# Nanobody mutations at the C-terminal surface of a Leptospirillum O-methyltransferase

The starting design is a 117-residue nanobody that sits against the C-terminal region of its target, a putative O-methyltransferase family protein from Leptospirillum. All structures and binding effects described here are inferred by computation, not measured.

Target sequence: MVGIWAFSGLGSLKKTRLGTMFPKISSGAEINPPQWAQETIYPEKIHPMEKGVIKEKEQTPVEHYTEGLIPDRDPLIREIGILTGQHGRPFLGPQGGMTLATLAYMNKVKRVYEWTGAYGYSTLWLAKILPNDCQYMIGTIADENQRLIANYLKRAGLQSRVSIKITDGAKQFGETEGQFDLLVLDLQQERTKMAAWLDVIPDKIAEGGLVVSLGNLPAGVGSEQTKNMLTSSVEAYNHRMFADPRFLSSMLPICDGTMVSYRIPRG

Starting design: QLQLVESGGGLVQAGGSLRLSCTASGSTSAMGWFRQGPGKEREFVASINVGSGSTYYVDSVKGRFTISRDNAKNTLYLQMNSLKSEDTAVYYCAARTFEGSRPKLHWGKGTRVTVSS

Numbering is sequential along each chain and follows no antibody scheme. Binder residues Ala30, Phe34, Arg96 and Leu105 surround Pro245 in a target loop. On one side, binder Phe44, Ser47 and Tyr56 lie against the target helix carrying Ala236, Arg240 and Ala243. On the other, binder Phe98 and Pro103 meet Leu248 on a target strand.

## 1. Asn49 to Val

Changing binder Asn49 to Val leaves the ranking about the same. Asparagine only grazes target Phe242 and Ala243, whereas valine rests against Ala243, and binder Tyr56 gains contact with target His239. The added contact brings no clear predicted benefit, so the starting design remains the current lead.

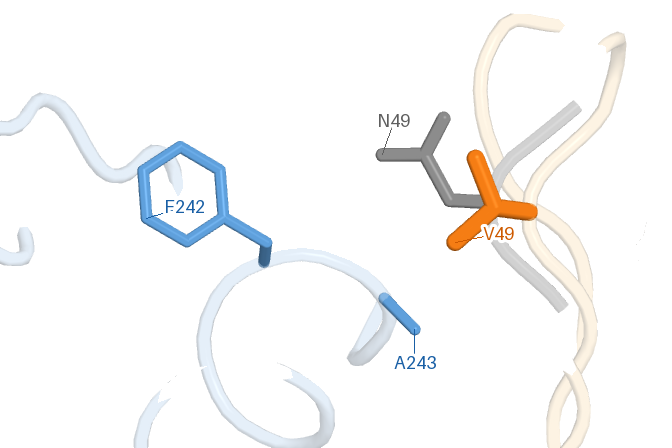
Asn49 to Val near target Phe242 and Ala243, with the old side chain gray, the new one orange and target residues blue. Dashes in these pictures mark polar contacts in a single prediction; a bond that most other predictions lack is treated as absent in the text.

## 2. Ser47 to Trp

With binder Ser47 mutated to Trp, the design ranks worse. Serine lies against target Ala243, while the tryptophan variant cannot be placed reliably. The indole ring is probably too large for this space.

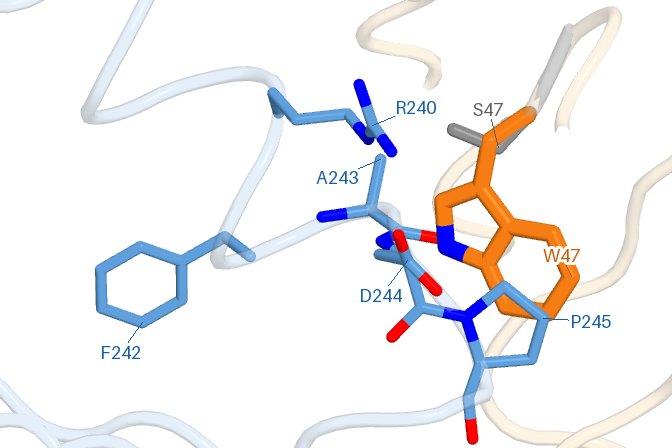
Ser47 to Trp, laid onto the earlier design's pose, with target Arg240, Phe242, Ala243, Asp244 and Pro245.

## 3. Thr55 to Tyr

For binder Thr55 to Tyr, the predicted effect is positive. Threonine has no consistent contact with the target, and tyrosine just brushes target His239, which does little to explain the gain. This design becomes the current lead, carrying Tyr55 forward.

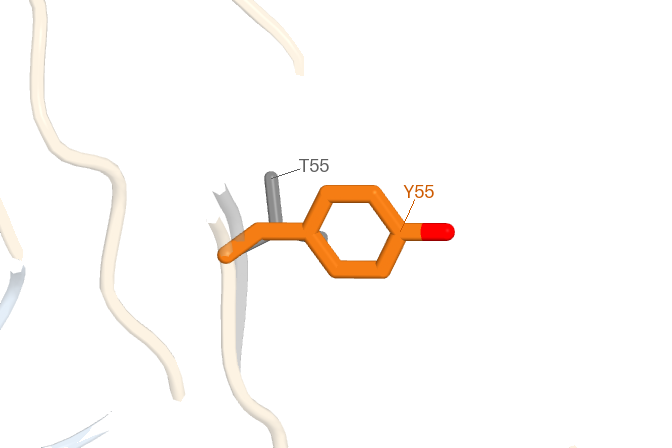
Thr55 to Tyr, with no target residue close enough to be drawn.

## 4. Asn49 to Leu and Ser54 to Thr

Mutating binder Asn49 to Leu and Ser54 to Thr gives a design that ranks far better. In the current lead, Asn49 hydrogen-bonds to the backbone of target Phe242 and contacts Ala243. Leucine keeps the Ala243 contact, and binder Arg96 takes over the bond to Phe242. At position 54, a glancing approach to target His239 and Ala243 becomes firmer contact with His239.

Leucine plausibly suits alanine's nonpolar methyl group, and threonine offers the histidine ring more surface, but neither can be credited alone. Both join Tyr55 in the current lead.

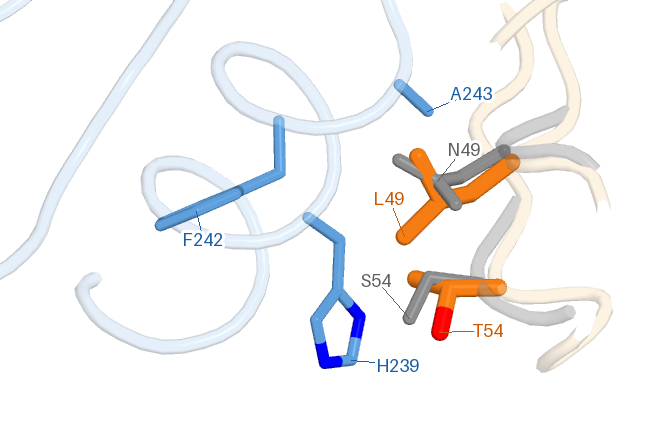
Asn49 to Leu and Ser54 to Thr, with target His239, Phe242 and Ala243.

## 5. Ala30 to Val and Leu49 to Asp

Together, binder Ala30 to Val and Leu49 to Asp have a strongly negative predicted effect. Valine keeps alanine's contact with target Pro245 but loses Ala243, and aspartate also leaves Ala243. Binder Ser47 and Thr54 lose contacts too, although others form through Tyr56 and Leu105. A carboxylate may be poorly suited to this nonpolar spot, but valine's extra bulk could also contribute.

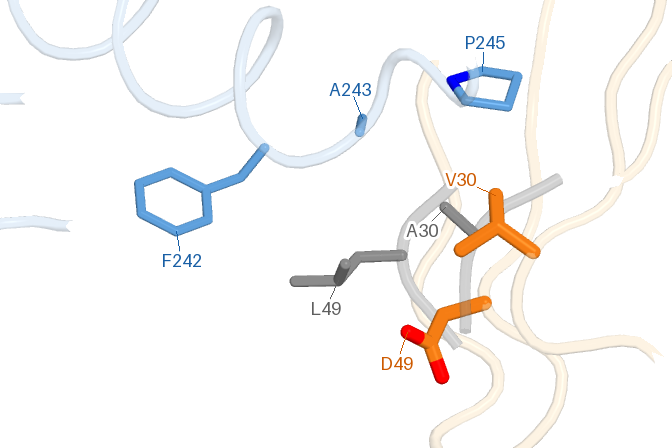
Ala30 to Val and Leu49 to Asp, with target Phe242, Ala243 and Pro245.

## 6. Ala94 to Trp

The design with binder Ala94 mutated to Trp ranks far worse. Alanine lies just within reach of target Pro245, and with tryptophan no dependable arrangement of the complex emerges. A large ring may take up the room that the target loop needs.

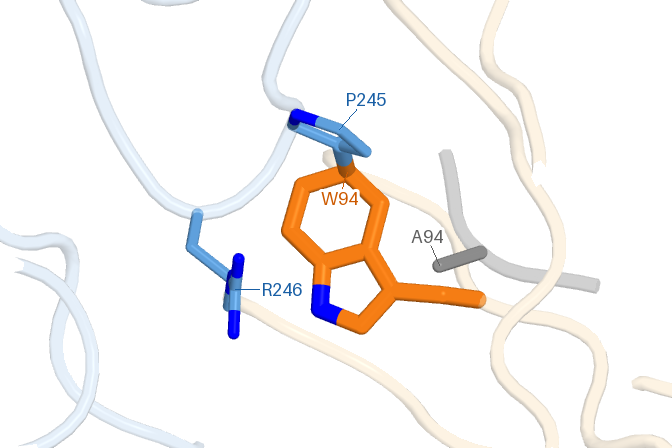
Ala94 to Trp, with target Pro245 and Arg246.

## 7. Gly32 to Trp

Changing binder Gly32 to Trp has a large negative predicted effect. Glycine lightly touches target Pro245, whereas the variant's position on the target is uncertain. The absence of a side chain here probably leaves space for the proline ring.

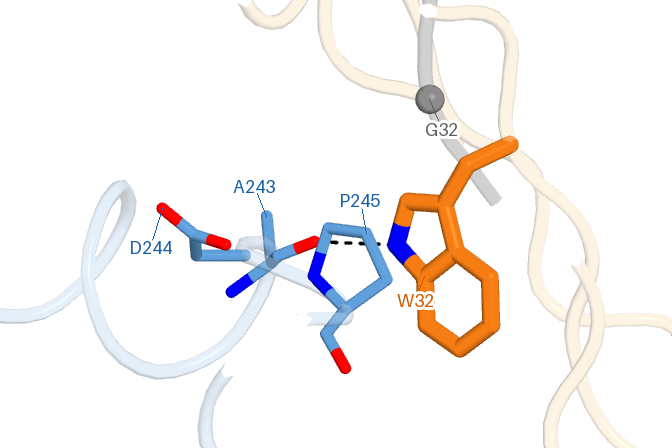
Gly32 to Trp, with target Ala243, Asp244 and Pro245.

## 8. Ser47 to Leu

Binder Ser47 to Leu ranks far worse. In the current lead, serine both touches target Ala243 and hydrogen-bonds to its backbone. Leucine contacts Ala243 and Asp244 but loses that bond. Binder Phe44, Thr54 and Tyr56 also part from target Asp244, His239 and Leu198, respectively, although Tyr56 gains a hydrogen bond to His239. The larger side chain appears to shift the fit along the helix.

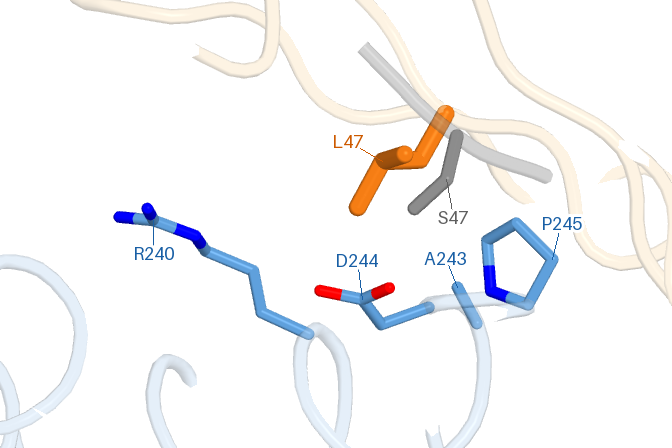
Ser47 to Leu, with target Arg240, Ala243, Asp244 and Pro245.

## 9. Leu49 to Asn and Tyr55 to Thr

Reverting binder Leu49 to Asn and Tyr55 to Thr has a strongly negative predicted effect. Asparagine still meets target Ala243, but position 55 loses its light touch on His239. Binder Arg96 loses its bond to target Phe242, while binder Phe44 and Pro103 leave target Asp244 and Tyr262. Thr54, the only mutation remaining, is therefore not enough to sustain the predicted gain.

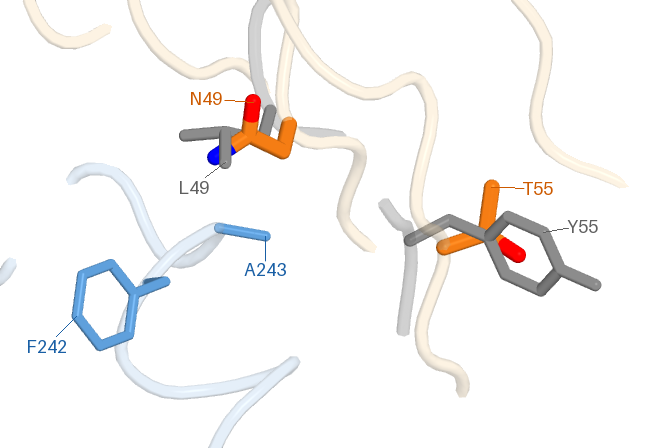
Leu49 to Asn and Tyr55 to Thr, with target Phe242 and Ala243.

## 10. Ile48 to Val

With binder Ile48 shortened to Val, the design ranks far worse. Both residues only skim target Ala243, so their direct contacts do not explain the result. Elsewhere, binder Phe44 and Thr54 lose contacts, Tyr56 trades target Leu198 for His239 and Ala243, and binder Leu105 gains a backbone hydrogen bond to target Gly267. Isoleucine may support the nanobody's internal packing and so position its neighbors.

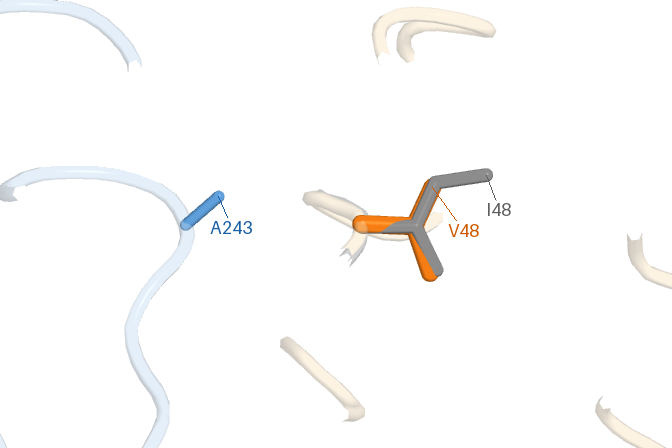
Ile48 to Val, with target Ala243.

## 11. Ala30 to Arg

The predicted effect of binder Ala30 to Arg is negative. Arginine retains alanine's contacts with target Ala243 and Pro245. However, binder Ser47 and Leu49 lose Ala243, Thr54 loses target His239, and binder Phe44 and Ser47 now reach Pro245. Accommodating the long, charged side chain seems to displace the binder from its seat on the helix.

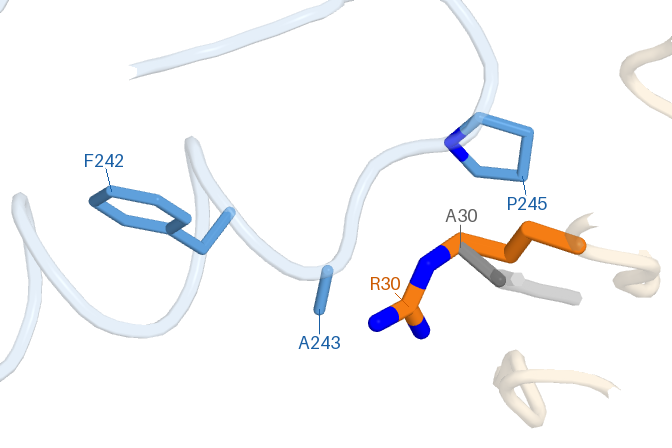
Ala30 to Arg, with target Phe242, Ala243 and Pro245.

## 12. Thr54 to Ser and Tyr55 to Thr

Returning binder Thr54 to Ser and Tyr55 to Thr yields a design that ranks far worse. Both positions lose contact with target His239. Binder Phe44 also leaves target Asp244, and binder Arg96 loses its bond to target Phe242. Leu49 alone is thus insufficient, which suggests that the stretch facing His239 helps hold the wider interface in place.

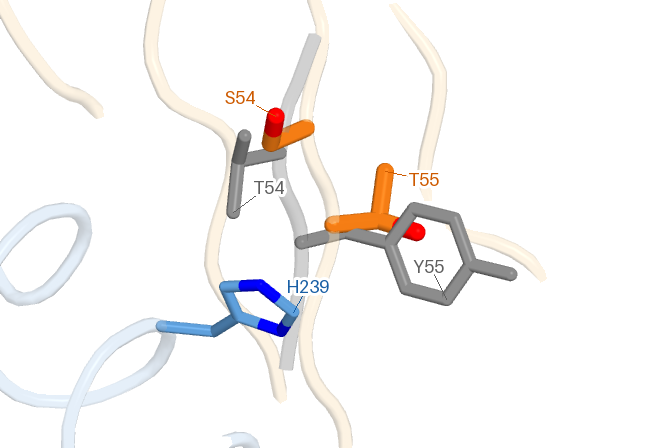
Thr54 to Ser and Tyr55 to Thr, with target His239.

## 13. Tyr55 to Asn

For binder Tyr55 to Asn, the predicted effect is roughly neutral. Asparagine makes the same marginal contact with target His239 as tyrosine, so an aromatic ring appears unnecessary here when Leu49 and Thr54 are present. The current lead keeps Tyr55.

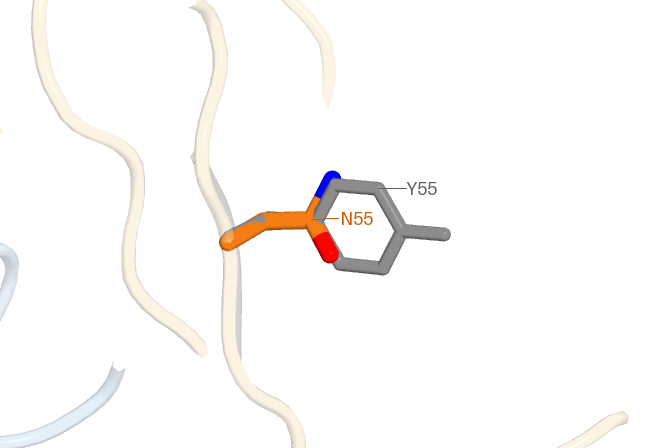
Tyr55 to Asn, with no target residue near enough to be shown.

## 14. Ser47 to Ile

Mutating binder Ser47 to Ile makes the design rank far worse. Isoleucine reaches target Arg240, Ala243 and Asp244 but gives up serine's hydrogen bond to the Ala243 backbone. Binder Arg96 loses its bond to target Phe242 and binder Phe44 leaves Asp244, while binder Trp107 gains target Arg266. As with tryptophan and leucine, added bulk seems a poor substitute for a small hydroxyl-bearing side chain.

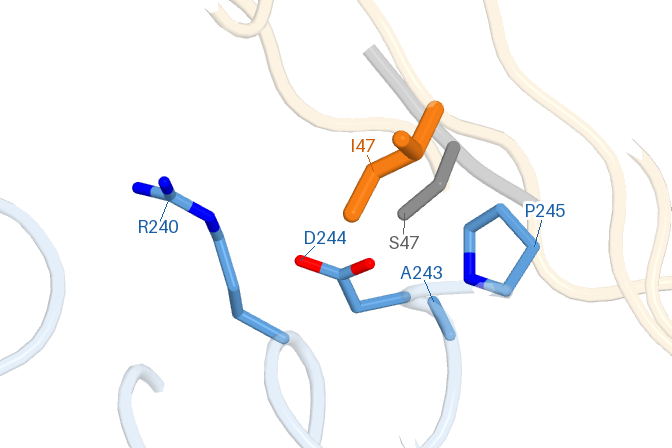
Ser47 to Ile, with target Arg240, Ala243, Asp244 and Pro245.

## 15. Leu105 to Pro

Binder Leu105 to Pro has a strongly negative predicted effect. Leucine lies against target Pro245, Arg246 and Ile264, whereas the proline variant has no well-defined placement. Proline has a shorter reach and restricts the backbone, so it may both remove these contacts and distort the binder's loop.

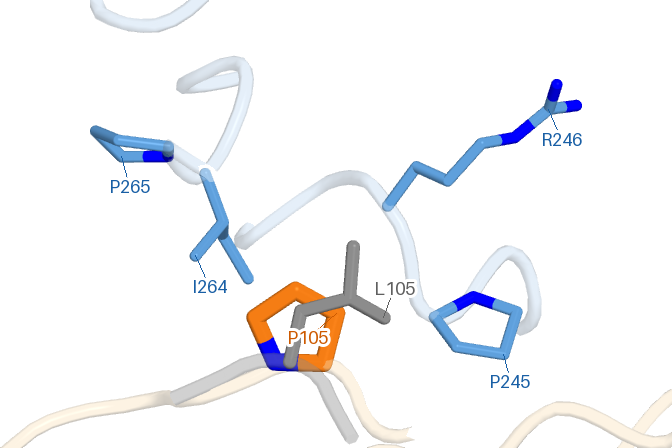
Leu105 to Pro, with target Pro245, Arg246, Ile264 and Pro265.

## The final design

The best design overall is design 4, which carries Asn49 to Leu, Ser54 to Thr and Thr55 to Tyr. It ranks far better than the starting design, and its interface is predicted with moderate confidence.

Final sequence: QLQLVESGGGLVQAGGSLRLSCTASGSTSAMGWFRQGPGKEREFVASILVGSGTYYYVDSVKGRFTISRDNAKNTLYLQMNSLKSEDTAVYYCAARTFEGSRPKLHWGKGTRVTVSS

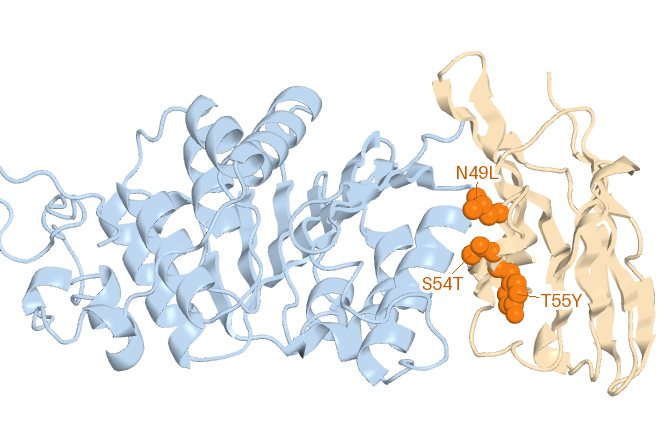
The whole final complex, with the target pale blue, the binder pale orange and side chains that differ from the start as orange spheres.

## What this target wants from a binder

The predictions favor a close fit around target Ala243 and Pro245. Small residues at binder positions 30, 32 and 94 appear to leave room for the proline, with Phe34 and Leu105 supplying nonpolar contact. Binder Arg96 hydrogen-bonds to the target backbone at Phe242 and Phe247, binder Phe44 and Tyr56 meet target Arg240, and binder Phe98 and Pro103 cover target Leu248. Of these larger residues only Leu105 is varied, so the roles of the others rest on modelled contacts alone.

Along the target helix, the predictions favor a small hydrogen-bonding serine at binder position 47, isoleucine at 48, and the combination of nonpolar Leu49 against target Ala243 with Thr54 against target His239. Tyrosine and asparagine serve about equally at position 55. The predictions disfavor bulky side chains at positions 30, 32, 47 and 94, shortening Ile48, and proline at 105. A negative charge at 49 may also be unfavorable, though it appears only alongside another mutation.